Design review of a minibinder against a Kaiserbacteria carrier domain

The target was a carrier domain-containing protein from Candidatus Kaiserbacteria bacterium, or possibly one domain of it: MKSYDEIVSEVKELIALKFNFPLEEIQPSSNISTLAKDSIQLFELLLSFEQYYQMEAAYEDVVQMHTVEDVTKYLAKNKYGVTQ

The starting design was a 94-residue minibinder: GVKEKIKELKELGKDLNNSPESIRAFLKQAKKVRKAVVKKYREIGGKKKEEADELLQVLKDIAQYLVENPGNIDKKKLKELMDKADETKDKLVN

Co-folded model of the target and the binder:
Amino acid sequence: MKSYDEIVSEVKELIALKFNFPLEEIQPSSNISTLAKDSIQLFELLLSFEQYYQMEAAYEDVVQMHTVEDVTKYLAKNKYGVTQ
Amino acid sequence: GVKEKIKELKELGKDLNNSPESIRAFLKQAKKVRKAVVKKYREIGGKKKEEADELLQVLKDIAQYLVENPGNIDKKKLKELMDKADETKDKLVN
Repeated sequence: MKSYDEIVSEVKELIALKFNFPLEEIQPSSNISTLAKDSIQLFELLLSFEQYYQMEAAYEDVVQMHTVEDVTKYLAKNKYGVTQ
Repeated sequence: GVKEKIKELKELGKDLNNSPESIRAFLKQAKKVRKAVVKKYREIGGKKKEEADELLQVLKDIAQYLVENPGNIDKKKLKELMDKADETKDKLVN
């Protein structure tokens, strides 16, 4: 069972890894598309999240997720049934 | 490949209606096309980065249009966007 804080940490780590971006500079308020260098990195991050969490995010939901916190709340609610 | 998957996407676009099932099928195929674009980009050793990035963006724009206009999809606009995707695909694969 994962806690909300564990999910935040995992999301940050995946972003840092896939974007080759310093982990310590990623905050819950960070806008993910701004951190990506291009559309290739952004799409590859989506695929990495889906593989790691073994889920498929509907595009209707993806459009609404802008920040690390948005992604974390989505995962917490829809994968793990937890809240902040 | 990319060429075949875009051909399949165009066929889904011709039959697209405002039903959620039709739109979801199109979006699933569009995601498969985007996966194939990244695969092609990696197979050519990272060459044609701008072409691959542009095609991913066009496909994203099409998906966003469909999601943002439920029940109000303009087939003429969809065809224009798909033609753009097809033109951009030619830059990547040729």

The site was largely helical. The target's Ile40, Leu42, Phe43, Leu47, Tyr59 and Val63 offered hydrophobic surface, alongside polar Ser39 and acidic Asp38, Glu44, Glu50, Glu56 and Glu60. The binder met them with its second and third helices. All structures and binding effects here came from a structure prediction model, so they are presumably sensible estimates, but none was measured. Each candidate was made from the best design up to that point, called the working design.

1. Binder lysine 49, which formed a salt bridge from the third helix to target Asp38, was changed to threonine. The swap was predicted to be tolerated, but was not kept. Threonine only grazed target Asp38 and Ile40, while nearby contacts shifted and binder Ala52 came against Ile40. The salt bridge appeared dispensable.

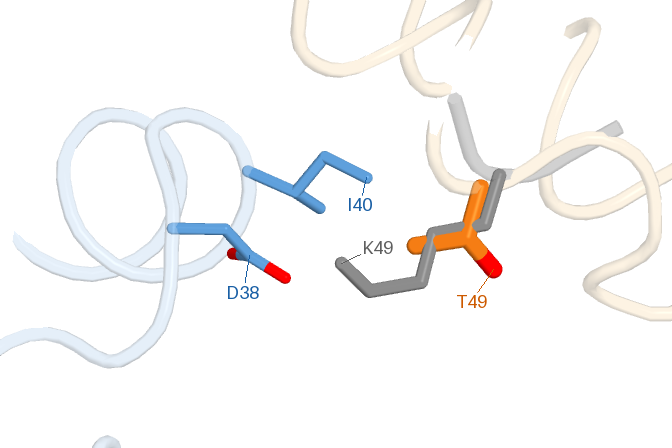
Binder lysine 49 (gray) to threonine (orange), with target Asp38 and Ile40 (blue). Throughout, dashed lines are the polar contacts of just the one model drawn; the text follows the consensus of the predictions, so the two can differ.

2. Binder leucine 56, resting on target Ser39 and Ile40 from the third helix, became tryptophan. By the model, this candidate was far less likely to bind. Tryptophan reached target Phe43 and hydrogen-bonded to Ser39, but binder Asp53 lost its bonds to the backbone of target Ser39 and Ile40, and binder Gln57 let go of Ser39. The bulky ring probably pushed its neighbours out of position.

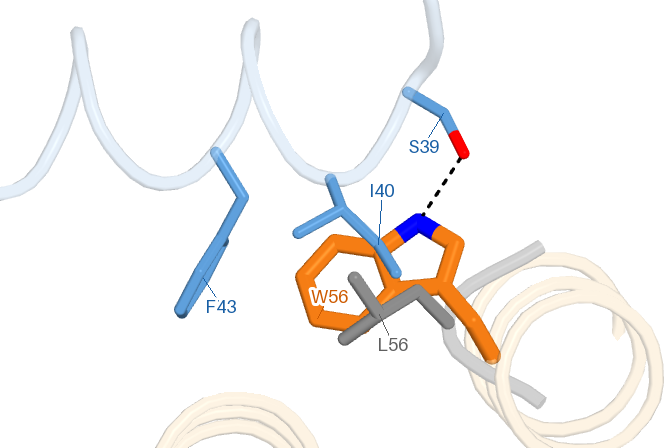
Binder leucine 56 to tryptophan, with target Ser39, Ile40 and Phe43.

3. In the binder's second helix, tyrosine 41, which lay against target Ile40, was changed to proline. Predicted binding was about the same, and the working design stood. Proline made no lasting target contact, and the bridge from binder Lys49 to target Asp38 disappeared. Since proline usually disturbs helices, this position seemed undemanding.

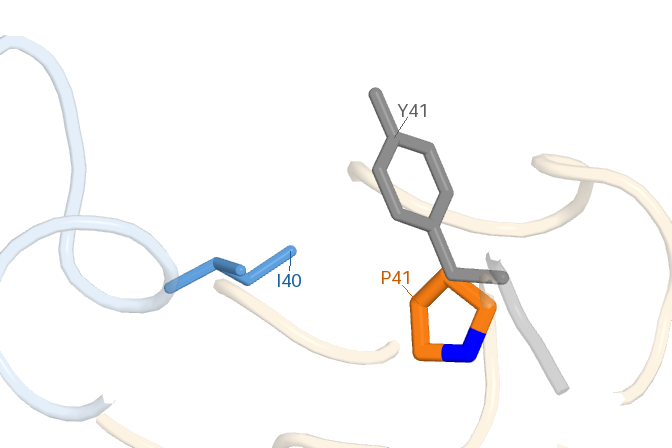
Binder tyrosine 41 to proline, with target Ile40.

4. Two swaps came together in the binder's third helix: alanine 63 to isoleucine and valine 67 to lysine. Both old residues touched target Tyr59, and the valine also met Glu60. The pair was predicted to be severely damaging. Isoleucine stayed on Tyr59, while lysine found no stable partner despite the nearby acid. Crowding at 63 or lost hydrophobic contact at 67 could have been responsible.

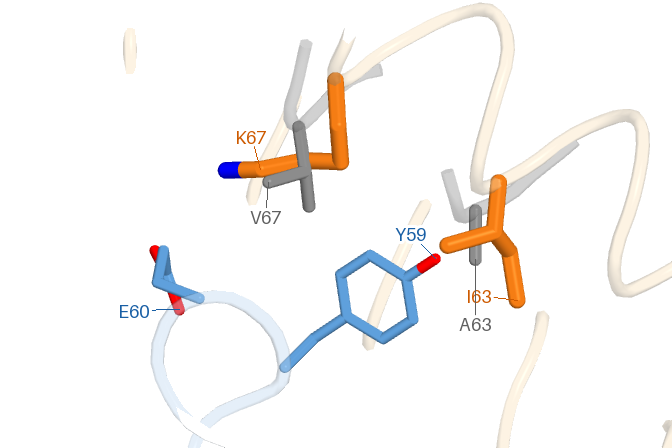
Binder alanine 63 to isoleucine and valine 67 to lysine, with target Tyr59 and Glu60.

5. Binder valine 67, against target Tyr59 and Glu60, was changed on its own to isoleucine. This was predicted to be tolerated and was not carried forward. Isoleucine preserved those contacts and added target Val63, suggesting room for a slightly larger branched side chain but little reward for it.

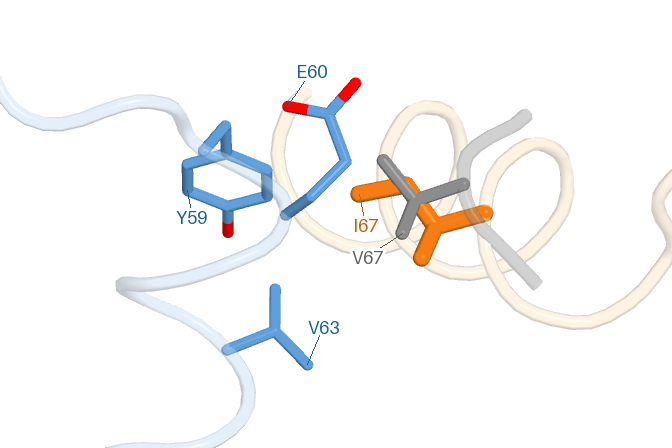
Binder valine 67 to isoleucine, with target Tyr59, Glu60 and Val63.

6. This candidate changed valine 38 to leucine and arginine 42 to alanine in the binder's second helix. The valine had touched target Phe43 and Glu44, and the arginine had formed a salt bridge with Glu44. The pair was predicted to be advantageous, and both swaps entered the working design. Leucine kept the valine's partners, while alanine made no consistent contact. Both new residues favor helices, and leucine may have fitted more snugly, but neither swap was tested alone.

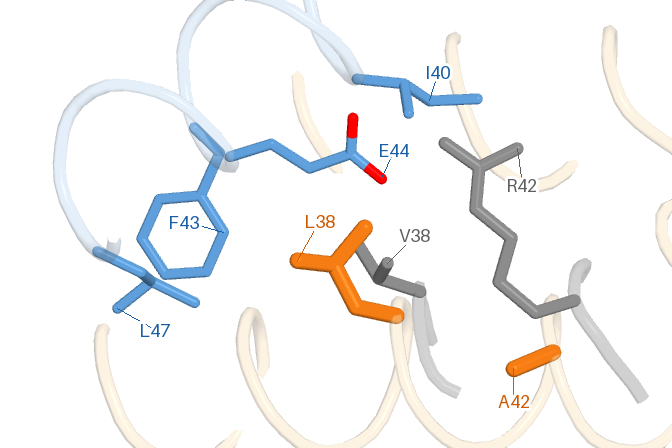
Binder valine 38 to leucine and arginine 42 to alanine, with target Ile40, Phe43, Glu44 and Leu47.

7. Binder arginine 34, leaning on target Phe43 from the second helix, became glutamine. The candidate was more likely to bind, by the model, and became the working design. Glutamine retained Phe43 and both touched and hydrogen-bonded to target Tyr59. Binder Lys31 also gained Tyr59 and a bond to the backbone of target Ala57, while binder Arg24 reached target Glu60. The shorter, neutral side chain may have let the helix settle closer.

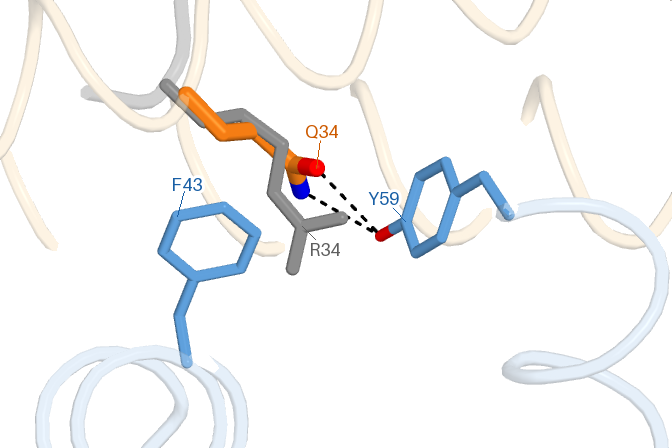
Binder arginine 34 to glutamine, with target Phe43 and Tyr59.

8. Binder tyrosine 41, on target Ile40, was changed to leucine, and third-helix lysine 60, on target Leu42, to isoleucine. Together they were predicted to be damaging. Leucine merely brushed Ile40, and isoleucine skimmed target Ser39 and Tyr59. Binder Lys49 lost its salt bridge, and binder Asp53 and Leu56 no longer rested on target Ser39 and Phe43, respectively. The earlier tolerance of proline at 41 cast suspicion on the swap at 60, without isolating it.

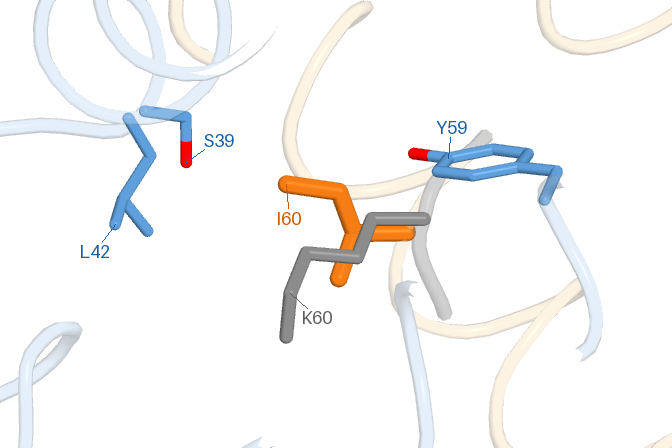
Binder lysine 60 to isoleucine, with target Ser39, Leu42 and Tyr59.

9. Binder leucine 38, in contact with target Phe43 and Glu44, was changed to proline. The model made this candidate much less likely to bind and could not place it reliably on the target. Proline lacks the backbone hydrogen that a helix needs, and probably distorted a stretch more important to the interface than position 41.

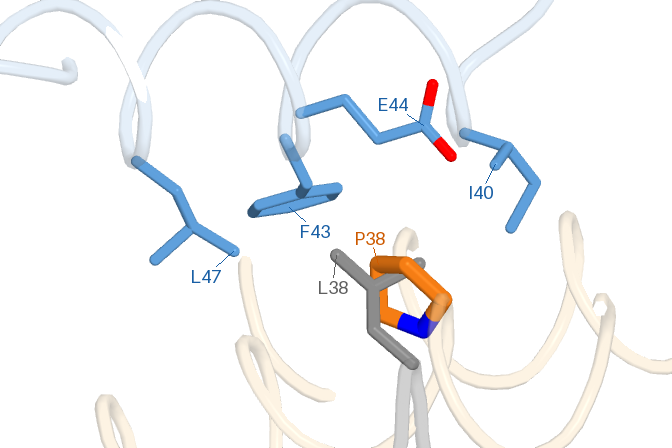
Binder leucine 38 to proline, with target Ile40, Phe43, Glu44 and Leu47.

10. The binder swaps were aspartate 15 to glutamate in the first helix and glutamate 68 to aspartate in the third. Neither old residue had a regular target partner. The pair was predicted to be tolerated and was not kept. Binder Glu15 stayed unengaged, Asp68 grazed target Gln64, and binder Lys49 picked up target Ile40. Such conservative changes outside the main interface presumably mattered little.

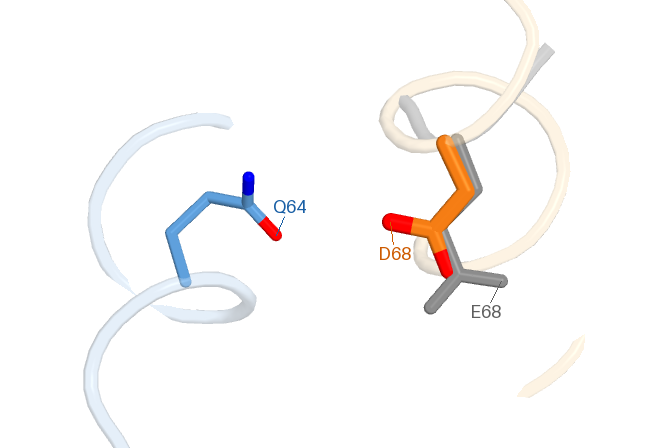
Binder glutamate 68 to aspartate, with target Gln64.

11. Binder leucine 56, by now touching target Ser39, Ile40 and Phe43, became tyrosine. The swap was predicted to be highly damaging. Tyrosine kept Ser39 and Phe43 but lost Ile40, and binder Arg24 and Lys60 parted from target Glu60 and Leu42, respectively. As with tryptophan, an aromatic ring seemed too large for a space that suited leucine.

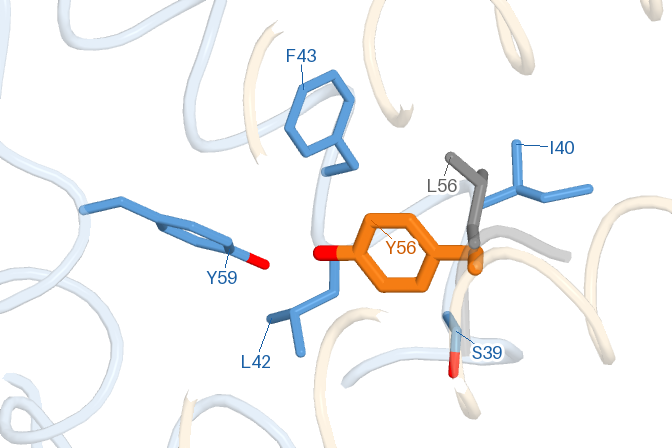
Binder leucine 56 to tyrosine, with target Ser39, Ile40, Leu42, Phe43 and Tyr59.

12. In the binder's third helix, aspartate 53 was changed to lysine and alanine 63 to leucine. The aspartate had hydrogen-bonded to the backbone of target Ser39 and Ile40, close to the like-charged Asp38, and the alanine had touched target Tyr59. Binding became far less likely, by the model, and no dependable arrangement of the complex emerged. Lysine cannot accept hydrogen bonds as aspartate does, a plausible cause, although bulk at 63 may have contributed.

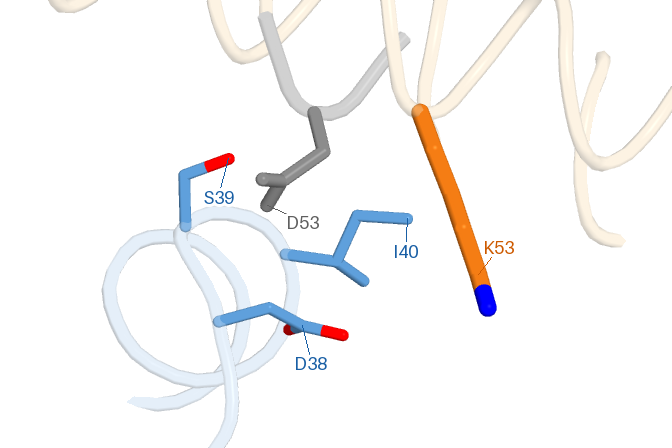
Binder aspartate 53 to lysine, with target Asp38, Ser39 and Ile40.

13. Binder leucine 27, which met target Glu60 from the second helix, was changed to alanine. This was predicted to be advantageous and joined the working design. Though smaller, alanine kept Glu60 and added target Tyr59. Removing bulk probably allowed a closer approach to the aromatic ring.

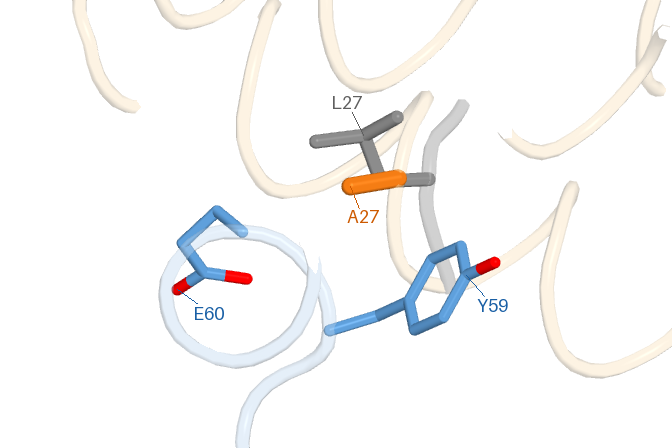
Binder leucine 27 to alanine, with target Tyr59 and Glu60.

14. Binder arginine 24, lying against target Glu60 a turn earlier in that helix, became valine. The modelled chance of binding hardly moved, so arginine stayed. Valine touched the same glutamate, which suggested that this contact did not depend on a positive charge.

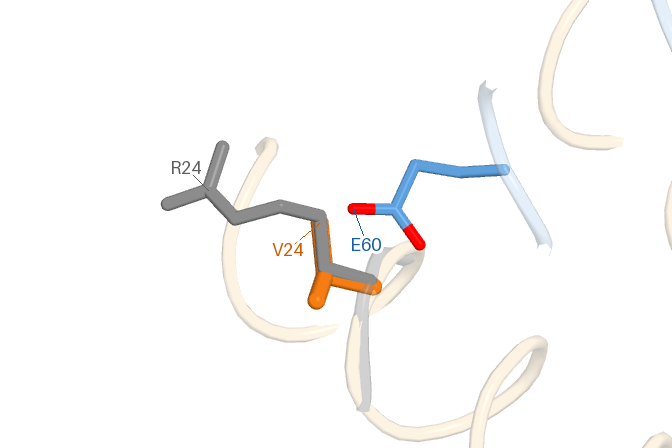
Binder arginine 24 to valine, with target Glu60.

15. Binder glutamine 57, hydrogen-bonded to target Ser39 from the third helix, was changed to lysine. The swap was predicted to be tolerated but was not adopted. Lysine only brushed Ser39, and binder Gln64 lost its bond to the backbone of target Val63. Neither hydrogen bond appeared essential.

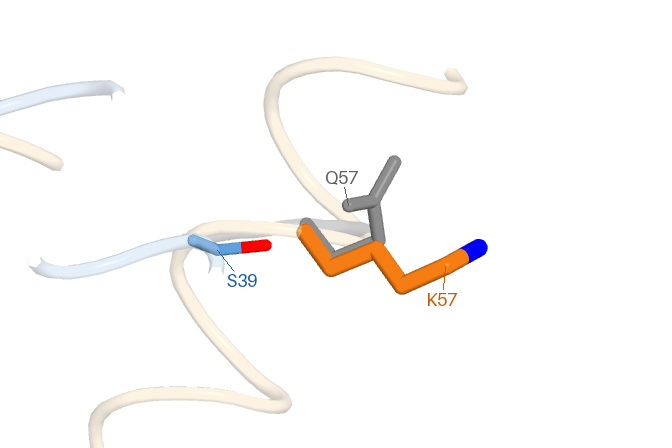
Binder glutamine 57 to lysine, with target Ser39.

16. Binder aspartate 53, near target Asp38 and bonded to the backbone of Ser39 and Ile40, was changed alone to phenylalanine. This was predicted to be severely damaging, and the binder's placement became uncertain. A small carboxylate suits the exposed backbone amides at the start of a helix, where these target residues sat. Losing that capping interaction and adding bulk likely outweighed any relief from charge repulsion.

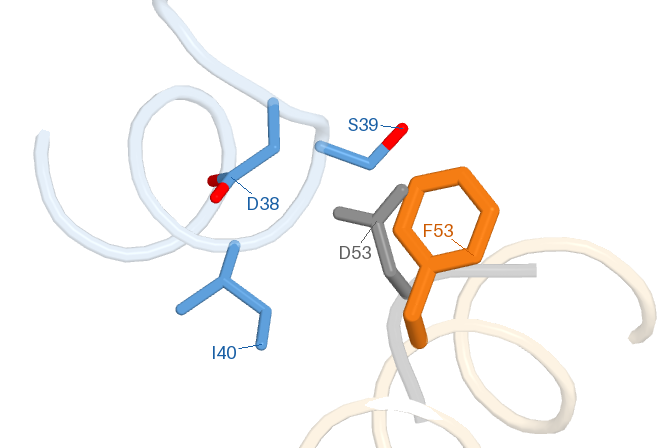
Binder aspartate 53 to phenylalanine, with target Asp38, Ser39 and Ile40.

17. Binder valine 67, now against target Glu60, Val63 and Gln64, became tyrosine. The candidate was less likely to bind, by the model. The ring exchanged target Gln64 for Tyr59. Binder Arg24 switched to a salt bridge with target Glu60, but binder Ala27 lost that glutamate and binder Gln64 lost its bond to the target backbone. Tyrosine may have exceeded the room that accommodated isoleucine.

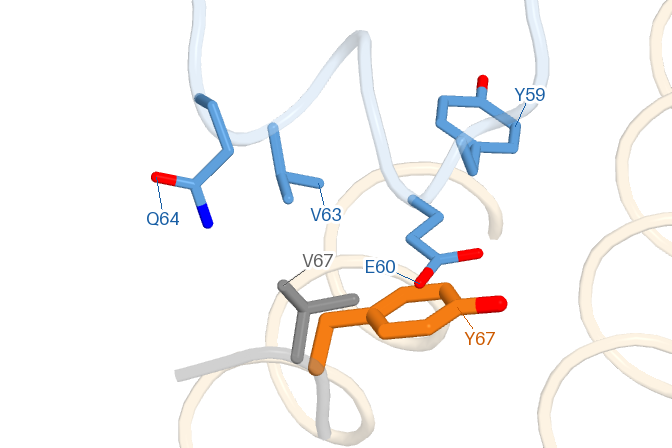
Binder valine 67 to tyrosine, with target Tyr59, Glu60, Val63 and Gln64.

18. Binder tyrosine 41 was changed to tryptophan and lysine 49 to glutamine. Both had touched target Ile40, and the lysine had paired with target Asp38. The combination was predicted to be tolerated, leaving the working design unchanged. Both new residues stayed on Ile40, the salt bridge went, and binder Asp53 came against target Asp38. These positions again seemed permissive.

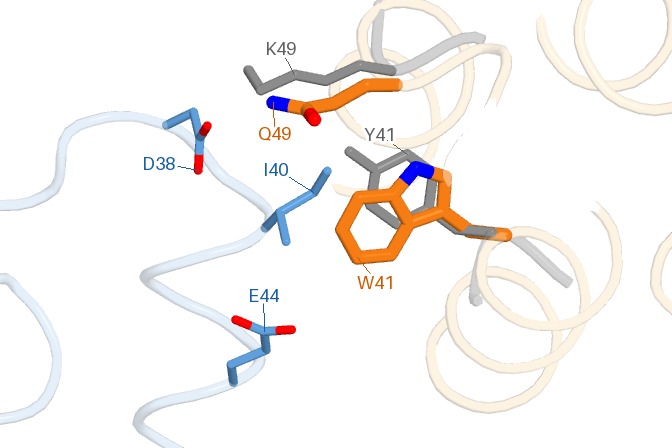
Binder tyrosine 41 to tryptophan and lysine 49 to glutamine, with target Asp38, Ile40 and Glu44.

19. Binder alanine 63, resting on target Tyr59, was changed to valine. By the model, the candidate was about as likely to bind, and alanine remained. Valine kept Tyr59 and reached target Val63, whose backbone lost its bond to binder Gln64. A little extra bulk apparently fitted without a net gain.

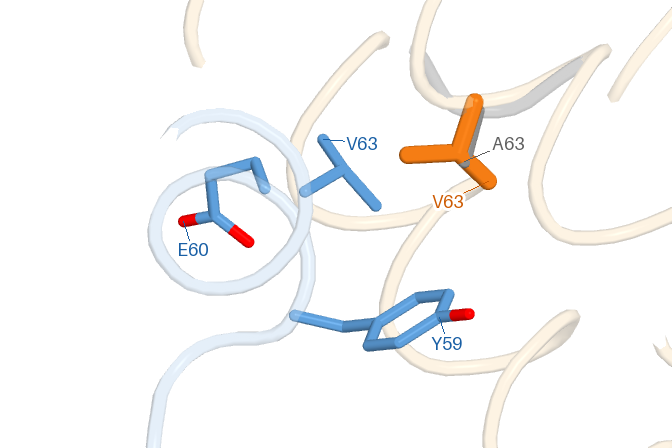
Binder alanine 63 to valine, with target Tyr59, Glu60 and Val63.

The best design was candidate 13, predicted to be far more likely to bind than the start, with a confidently modelled interface. It carried leucine 27 to alanine, arginine 34 to glutamine, valine 38 to leucine and arginine 42 to alanine: GVKEKIKELKELGKDLNNSPESIRAFAKQAKKVQKAVLKKYAEIGGKKKEEADELLQVLKDIAQYLVENPGNIDKKKLKELMDKADETKDKLVN

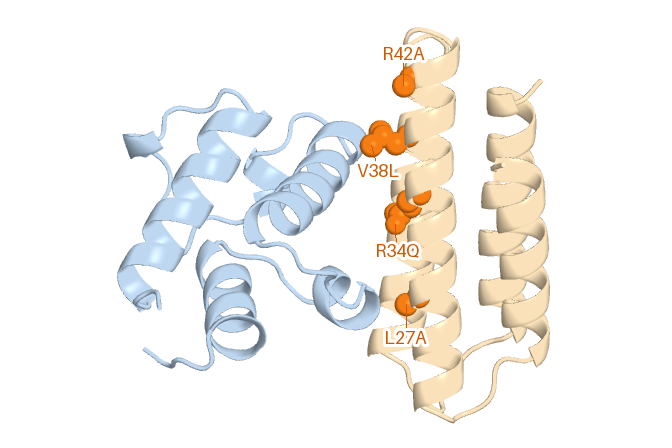
The final complex, with the target pale blue, the binder pale orange and side chains that differ from the start as orange spheres.

On the binder's third helix, the predictions favored aspartate at 53 to bond with the backbone of target Ser39 and Ile40, and leucine at 56 to fit against those residues and Phe43. Compact hydrophobic side chains suited the patch around target Tyr59 and Val63: alanine or valine at binder position 63, and valine or isoleucine at 67. Binder Lys60, on target Leu42, looked worth retaining, on less direct evidence.

On the binder's second helix, the predictions favored a small residue at 27 and glutamine at 34, both meeting target Tyr59, and leucine at 38 together with alanine at 42. Binder Lys31 and Lys35 touched target Phe43, with Lys31 also bridging to target Glu50, but neither was varied. Binder positions 24, 41, 49 and 57 accepted the substitutions tried alone, and salt bridges to target Asp38 and Glu44 seemed optional. The changes to avoid in the binder, by the model, were replacing Asp53, placing large aromatic rings at 56 or 67, putting proline at 38, and combining isoleucine at 63 with lysine at 67.